Mutating a nanobody against G patch domain-containing protein 11-like

A surface that mixes acidic loops with helices bearing nonpolar side chains poses two chemical problems: a binder must cover the greasy groups while leaving the carboxylates solvated or suitably paired. The target here, G patch domain-containing protein 11-like from Rhagoletis pomonella, presents such a surface to a 114-residue nanobody. All structures and outcomes below come from computation, and no affinity has been measured.

Target sequence: ADERFAIGALKRCQLTCETIDVENGIKEPELSWFWPERESNLSEEANEAPEDIAIADDISDEEEFTPIEKLEMLTSYLRTSYKFCFWCGVHYKDQEDMSTNCPGEARDDH

Starting nanobody: QVQLQESGGGLVQAGGSLRLSCAASGSTVGDYPLGWYRQAPGKQREFVAISLIVLDFYAGSVKGRFTISRDNAKNTVYLQMNSLEPEDTAVYYCNVIEGRTWYWGQGTQVTVSA

Numbering is sequential along each chain and follows no antibody scheme. In the starting model, the binder's CDR2 residues Ile50, Leu52, Val54, Leu55 and Phe57 cover a patch that includes target Leu31, Phe34, Met73 and Tyr77. Binder Pro33 and Ile97 also meet target Leu31, while the framework and Trp102 lie against the loop carrying target Asp61, Glu64 and Phe65. Each round mutates the incumbent, the best design so far, and is compared with it.

In round 1, incorporating L55Y and W102M is predicted to reduce affinity. In the incumbent, CDR2 Leu55 rests on target Ser76, Tyr77 and Thr80, and CDR3 Trp102 on target Asp61 and Glu64. The variant cannot be placed reliably, so neither mutation can be singled out, and the starting design is kept.

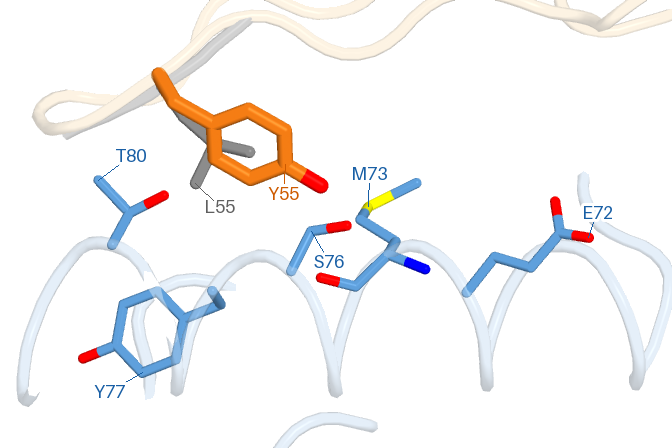
L55Y near target Ser76, Tyr77 and Thr80, with the variant laid onto the earlier pose (old side chain gray, new one orange, target residues blue). Each close-up shows one of several predicted models, with close polar atoms joined by dashes; a bond that most other predictions lack is treated as absent in the text.

If W102A is made alone in round 2, predicted binding is better. The indole lay against target Asp61 and Glu64, whereas alanine only grazes target Ser60. Binder Ile97 now reaches target Asp61, and binder Arg100 reaches target Ser32. Removing a bulky ring from beside two carboxylates may let CDR3 settle closer. This variant becomes the incumbent.

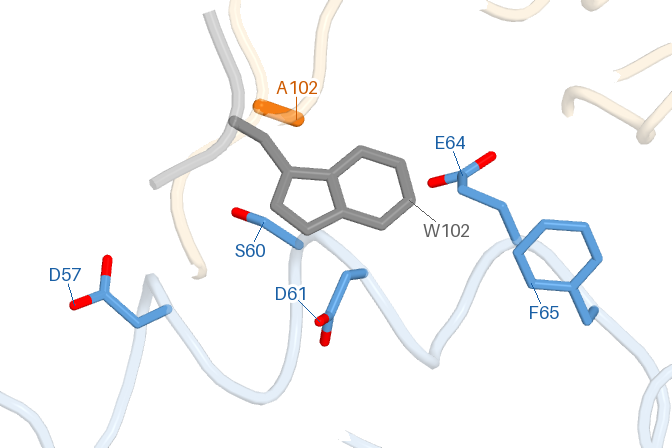
W102A beside target Ser60, Asp61 and Glu64.

The round 3 variant, P33V with I97L, is modelled as a far worse binder than the incumbent. In CDR1, valine keeps target Leu31 but gives up Glu30; in CDR3, leucine keeps target Asp61 but gives up Leu31. Binder Trp104 also leaves target Glu64, although Leu55 regains target Thr80. Both replacements are nonpolar, which suggests that shape matters here.

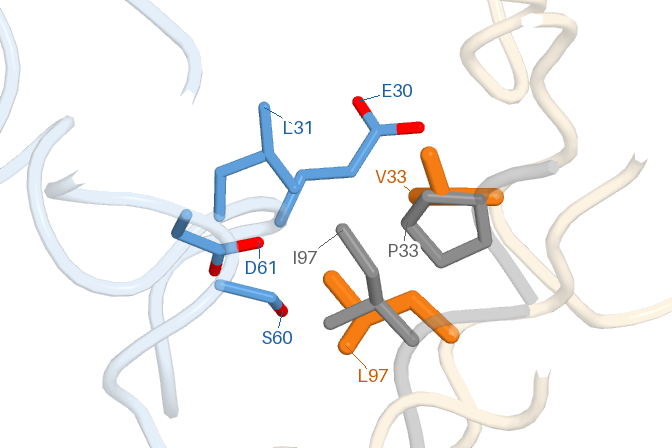
P33V and I97L with target Glu30, Leu31 and Asp61.

In round 4, incorporating R100K and A102G is expected to lower affinity. Arg100 packed against target Ser32 and Ala102 brushed target Ser60, but neither replacement holds a steady contact, and binder Ile97 loses target Leu31. CDR3 may have loosened, since glycine adds backbone freedom.

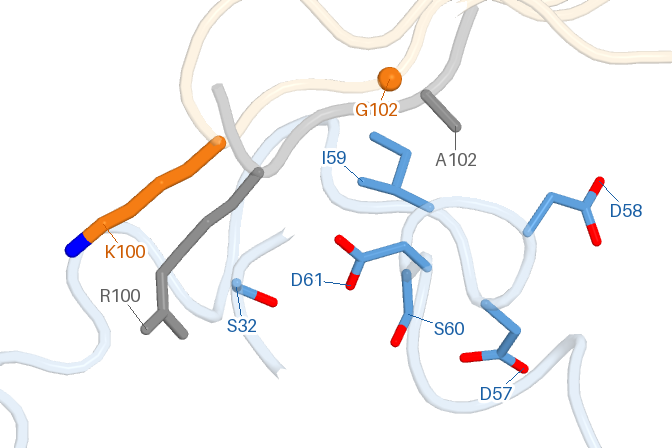
R100K and A102G near target Ser32 and Ser60.

If only R100K is made, as in round 5, predicted binding is comparable. Lysine retains the positive charge, trading target Ser32 for glancing contacts with target Glu39 and Asp58. The previous loss therefore probably stems from the glycine, alone or in combination. The incumbent keeps Arg100.

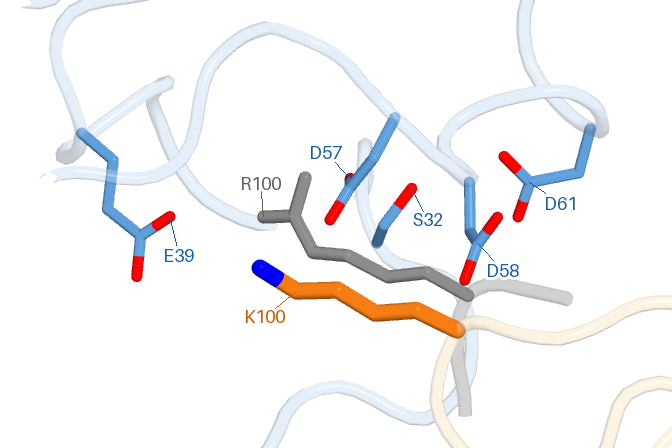
R100K with target Ser32, Glu39 and Asp58.

Round 6 pairs L52F with R100K, giving a much poorer predicted binder with no dependable pose. In the incumbent, CDR2 Leu52 fits among target Glu30, Leu31, Phe34 and Met73. Because R100K was tolerated alone, the phenylalanine is the likely cause, perhaps being too large for that space.

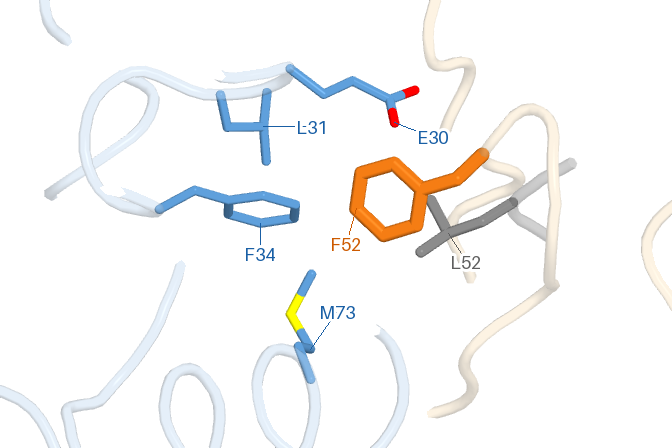
L52F among target Glu30, Leu31, Phe34 and Met73.

Incorporating P33V and L55N in round 7 is predicted to reduce affinity sharply. Pro33 covered target Glu30 and Leu31, Leu55 covered target Ser76 and Tyr77, and the variant finds no convincing placement. Asparagine offers a polar amide where leucine offered hydrocarbon, but P33V has now appeared in two large losses, so either could be responsible.

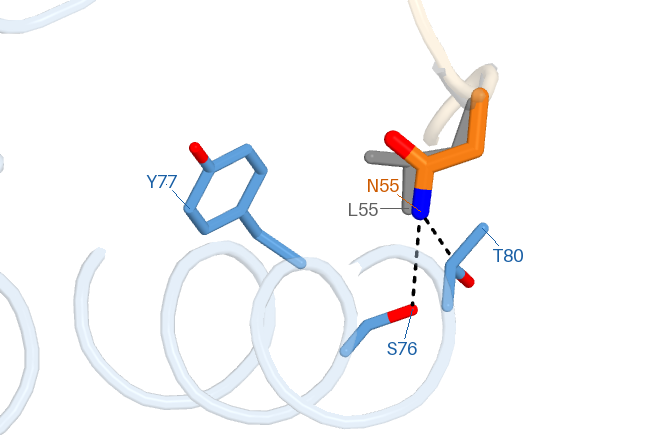
L55N facing target Ser76, Tyr77 and Thr80.

If A59D and R100Q are made in round 8, computed binding is far poorer. Binder Ala59 sat lightly against target Glu69, and aspartate puts a like charge close to it. Gln100 still packs against target Ser32, while binder Leu52 loses target Met73. Repulsion is plausible, but so is the cost of removing a positive charge near an acidic surface.

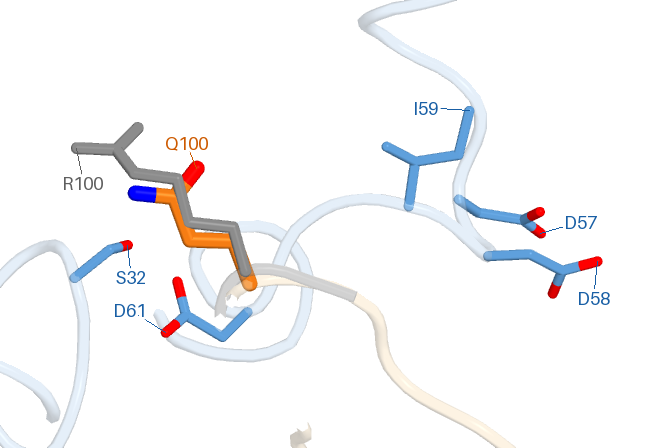
R100Q with target Ser32, Asp58 and Asp61.

The round 9 variant, I50A with F57L, is modelled as a far weaker binder than the incumbent. Both original CDR2 side chains lie on target Met73, and Phe57 also meets target Glu72. No reliable pose emerges, possibly because shrinking both leaves the methionine poorly covered.

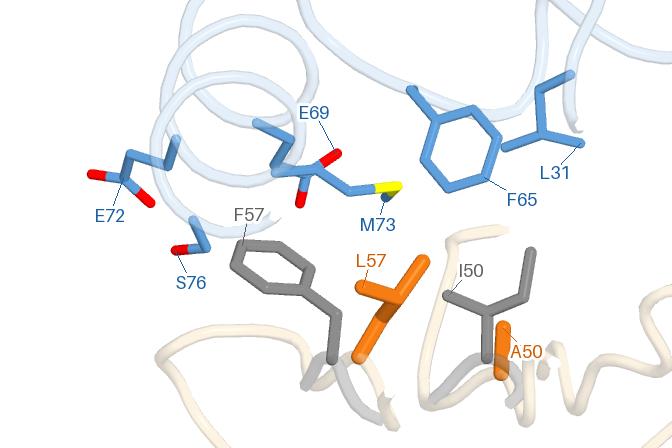
I50A and F57L near target Glu72 and Met73, with the variant laid onto the earlier pose.

In round 10, incorporating E98I and T101V is predicted to boost affinity. Neither CDR3 position touches the target steadily before or after, and binder Leu52 and Ile97 lose target Met73 and Leu31, respectively. The contacts do not explain the gain. Removing a negative charge or altering the loop's conformation might contribute. Both mutations join W102A in the incumbent.

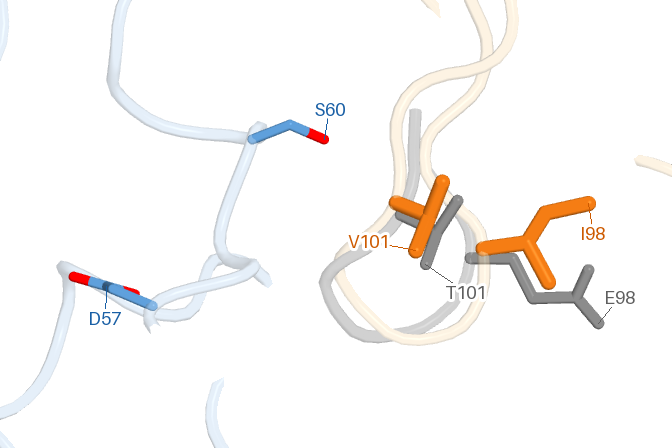
E98I and T101V with target Asp57 and Ser60.

If V101T and A102W restore two starting residues in round 11, predicted binding is poorer. Position 101 remains out of contact. Tryptophan replaces a light touch on target Ser60 with packing against Asp61, Glu64 and Phe65, yet binder Pro33 loses target Glu30 and binder Val54 loses target Thr80 and Ser81. Together with round 2, this suggests that the ring's contacts come at the expense of fit elsewhere.

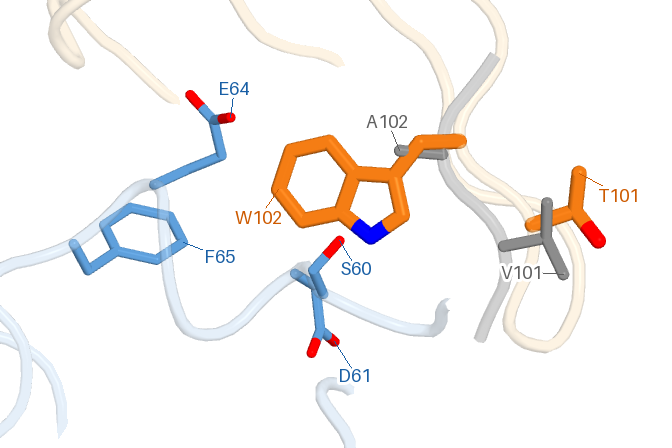
V101T and A102W with target Asp61, Glu64 and Phe65.

Round 12 combines I53R and L55I in CDR2 and yields a better predicted binder. Arg53 keeps the packing and backbone hydrogen bond that isoleucine made with target Glu30, while adding a positive charge nearby. Ile55 retains target Ser76 and Tyr77 and extends to Thr80. Binder Arg100 also gains a hydrogen bond to the backbone of target Glu30. Charge or packing could account for the gain, and both mutations are carried forward.

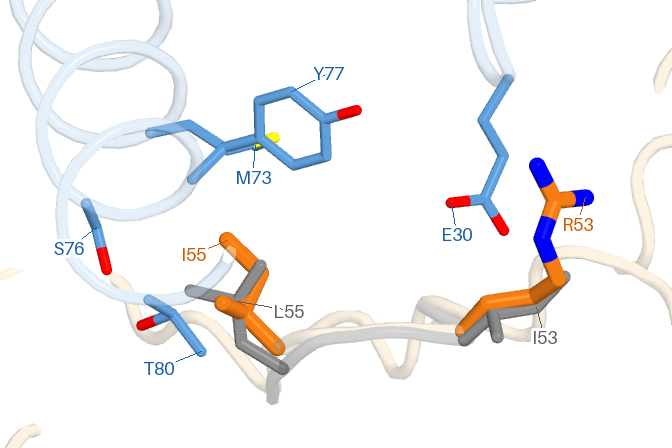
I53R and L55I with target Glu30, Ser76, Tyr77 and Thr80.

Incorporating I55V in round 13 is expected to reduce affinity. One carbon shorter, valine keeps target Thr80 but no longer reaches Ser76 or Tyr77. Binder Val54 loses target Ser81, and binder Arg100 loses the incumbent's salt bridge to target Glu28 and hydrogen bond to the backbone of target Pro29. The extra reach of isoleucine appears to steady the wider interface.

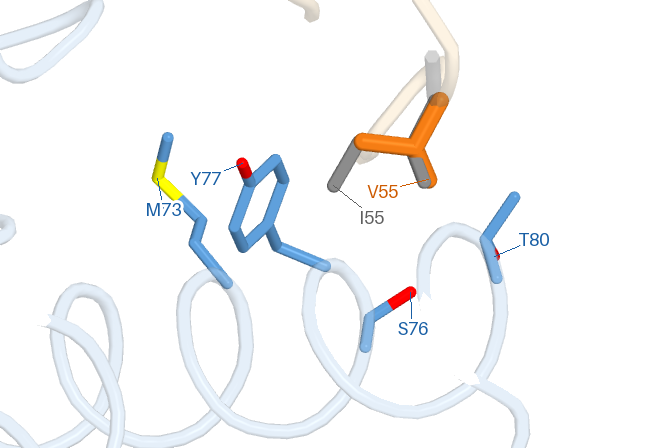
I55V facing target Ser76, Tyr77 and Thr80.

If L52Q is made in round 14, binding is computed to be far poorer. Glutamine stays on target Glu30 and Leu31 but loses Phe34 and Met73, and the pose shifts. Binder Val54 picks up target Glu30, but binder Pro33 leaves it, Ile50 leaves target Met73, and Arg100 loses its salt bridge. A polar amide seems ill suited to this nonpolar recess.

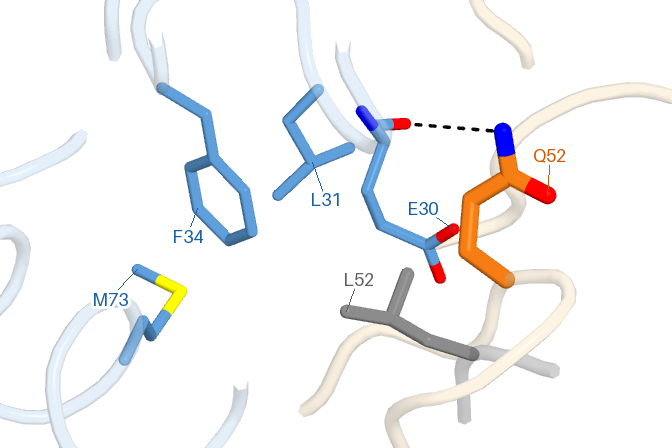
L52Q among target Glu30, Leu31, Phe34 and Met73.

The round 15 variant, F57W with A102R, is modelled as a worse binder than the incumbent. Trp57 keeps target Glu72 and Met73 and adds Ser76. Arg102 exchanges alanine's backbone hydrogen bond to target Ser60 for fleeting contacts along that acidic loop. The nanobody shifts, separating binder Arg45 from its salt-bridge partner, target Glu64, Ile50 from target Met73, and Ile55 from target Ser76. Added bulk at either position could be responsible.

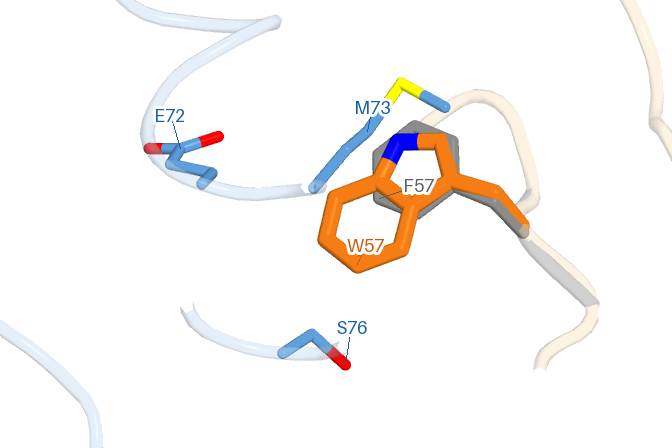
F57W with target Glu72, Met73 and Ser76, with the old binder laid onto the new pose.

In round 16, incorporating P33R and F57N is predicted to cut affinity sharply. The mutations put charged and polar groups where Pro33 covered target Glu30 and Leu31 and Phe57 covered target Glu72 and Met73. Lost nonpolar packing is a reasonable explanation, but no trustworthy pose is available to test it.

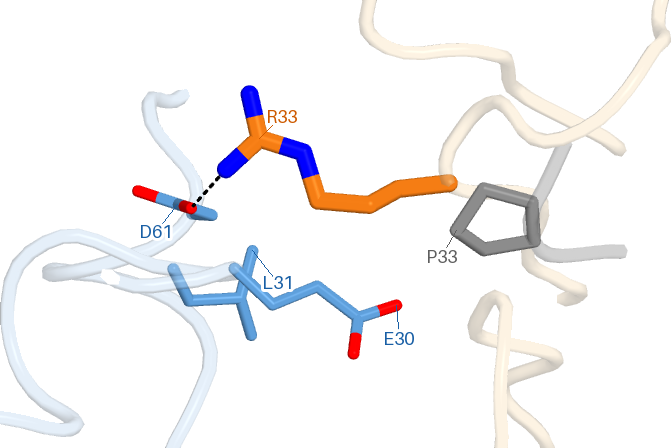
P33R near target Glu30, Leu31 and Asp61.

If F57L is made alone in round 17, predicted binding is comparable. The pose changes, and leucine moves from target Glu72 and Met73 to Ser76, Tyr77 and Thr80. Binder Tyr37 leaves target Glu64 for Met73, binder Arg45 switches its salt bridge from target Glu64 to Glu69, and binder Pro33 loses target Glu30. This tolerance points toward I50A, or the pairing, as the problem in round 9, although the background differs. Phe57 is retained.

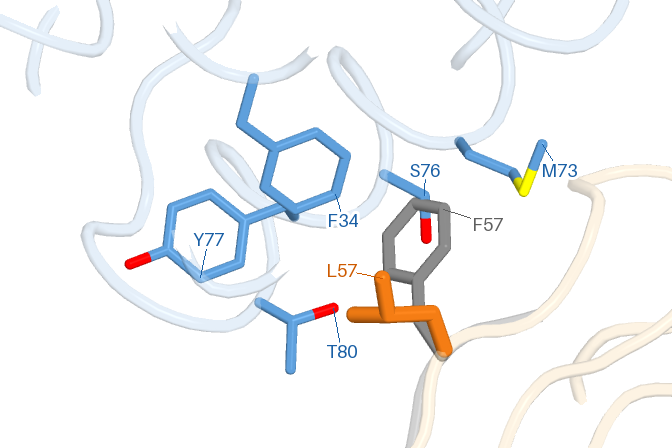
F57L with target Met73, Ser76, Tyr77 and Thr80, with the old binder laid onto the new pose.

Round 18 introduces F57K and A59W, producing a far worse predicted binder. Lys57 still lies against target Glu72 and Met73, and Trp59 packs on target Glu69 and Met73, where alanine only skimmed Glu69. Binder Arg100, however, loses its bonds to target Glu28, Pro29 and Glu30. A charge beside methionine or a crowding indole may disturb the fit.

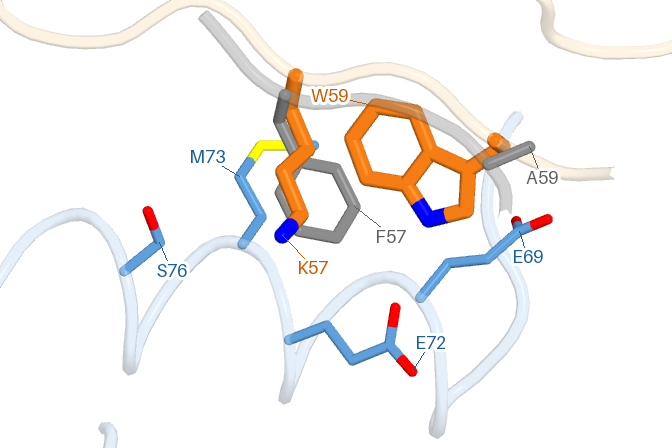
F57K and A59W with target Glu69, Glu72 and Met73.

The best design is thus the round 12 variant, carrying I53R, L55I, E98I, T101V and W102A. It is predicted to bind far better than the starting nanobody, with moderate confidence in the modelled interface.

Final nanobody: QVQLQESGGGLVQAGGSLRLSCAASGSTVGDYPLGWYRQAPGKQREFVAISLRVIDFYAGSVKGRFTISRDNAKNTVYLQMNSLEPEDTAVYYCNVIIGRVAYWGQGTQVTVSA

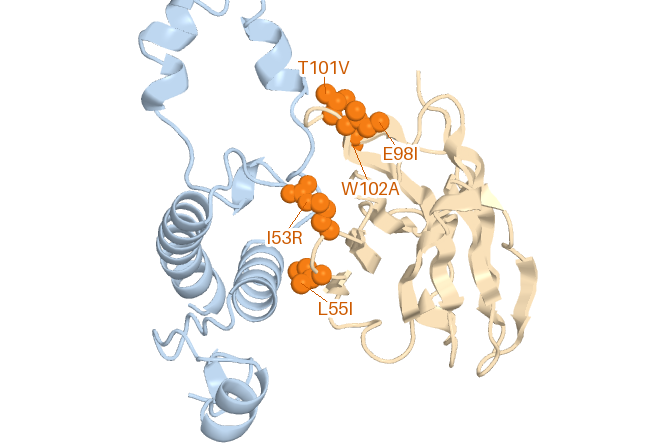
The final complex, with the target pale blue, the binder pale orange and side chains that differ from the start as orange spheres.

For this target, the predictions favor a closely fitted nonpolar core in CDR2. Leucine at binder position 52 suits the recess at target Leu31, Phe34 and Met73, and isoleucine at 55 spans target Ser76, Tyr77 and Thr80, with Val54 alongside. Ile50 and Phe57 cover target Met73, although leucine at 57 is tolerated in a different pose. Pro33 and Ile97 are best retained, on evidence from paired mutations only.

Around that core, the models favor positive charge and a small residue at 102. Binder Arg100 pairs with target Glu28 and hydrogen-bonds to the nearby backbone, Arg45 pairs with target Glu64, Arg53 lies on target Glu30, and Ala102 bonds through its backbone to target Ser60. Ile98 and Val101 are favored together without steady contacts. The predictions argue against glutamine or phenylalanine at 52, valine at 55 and tryptophan at 102. Less directly, they disfavor glycine at 102, alanine at 50, polar or charged residues at 57, and an acid at 59 facing target Glu69.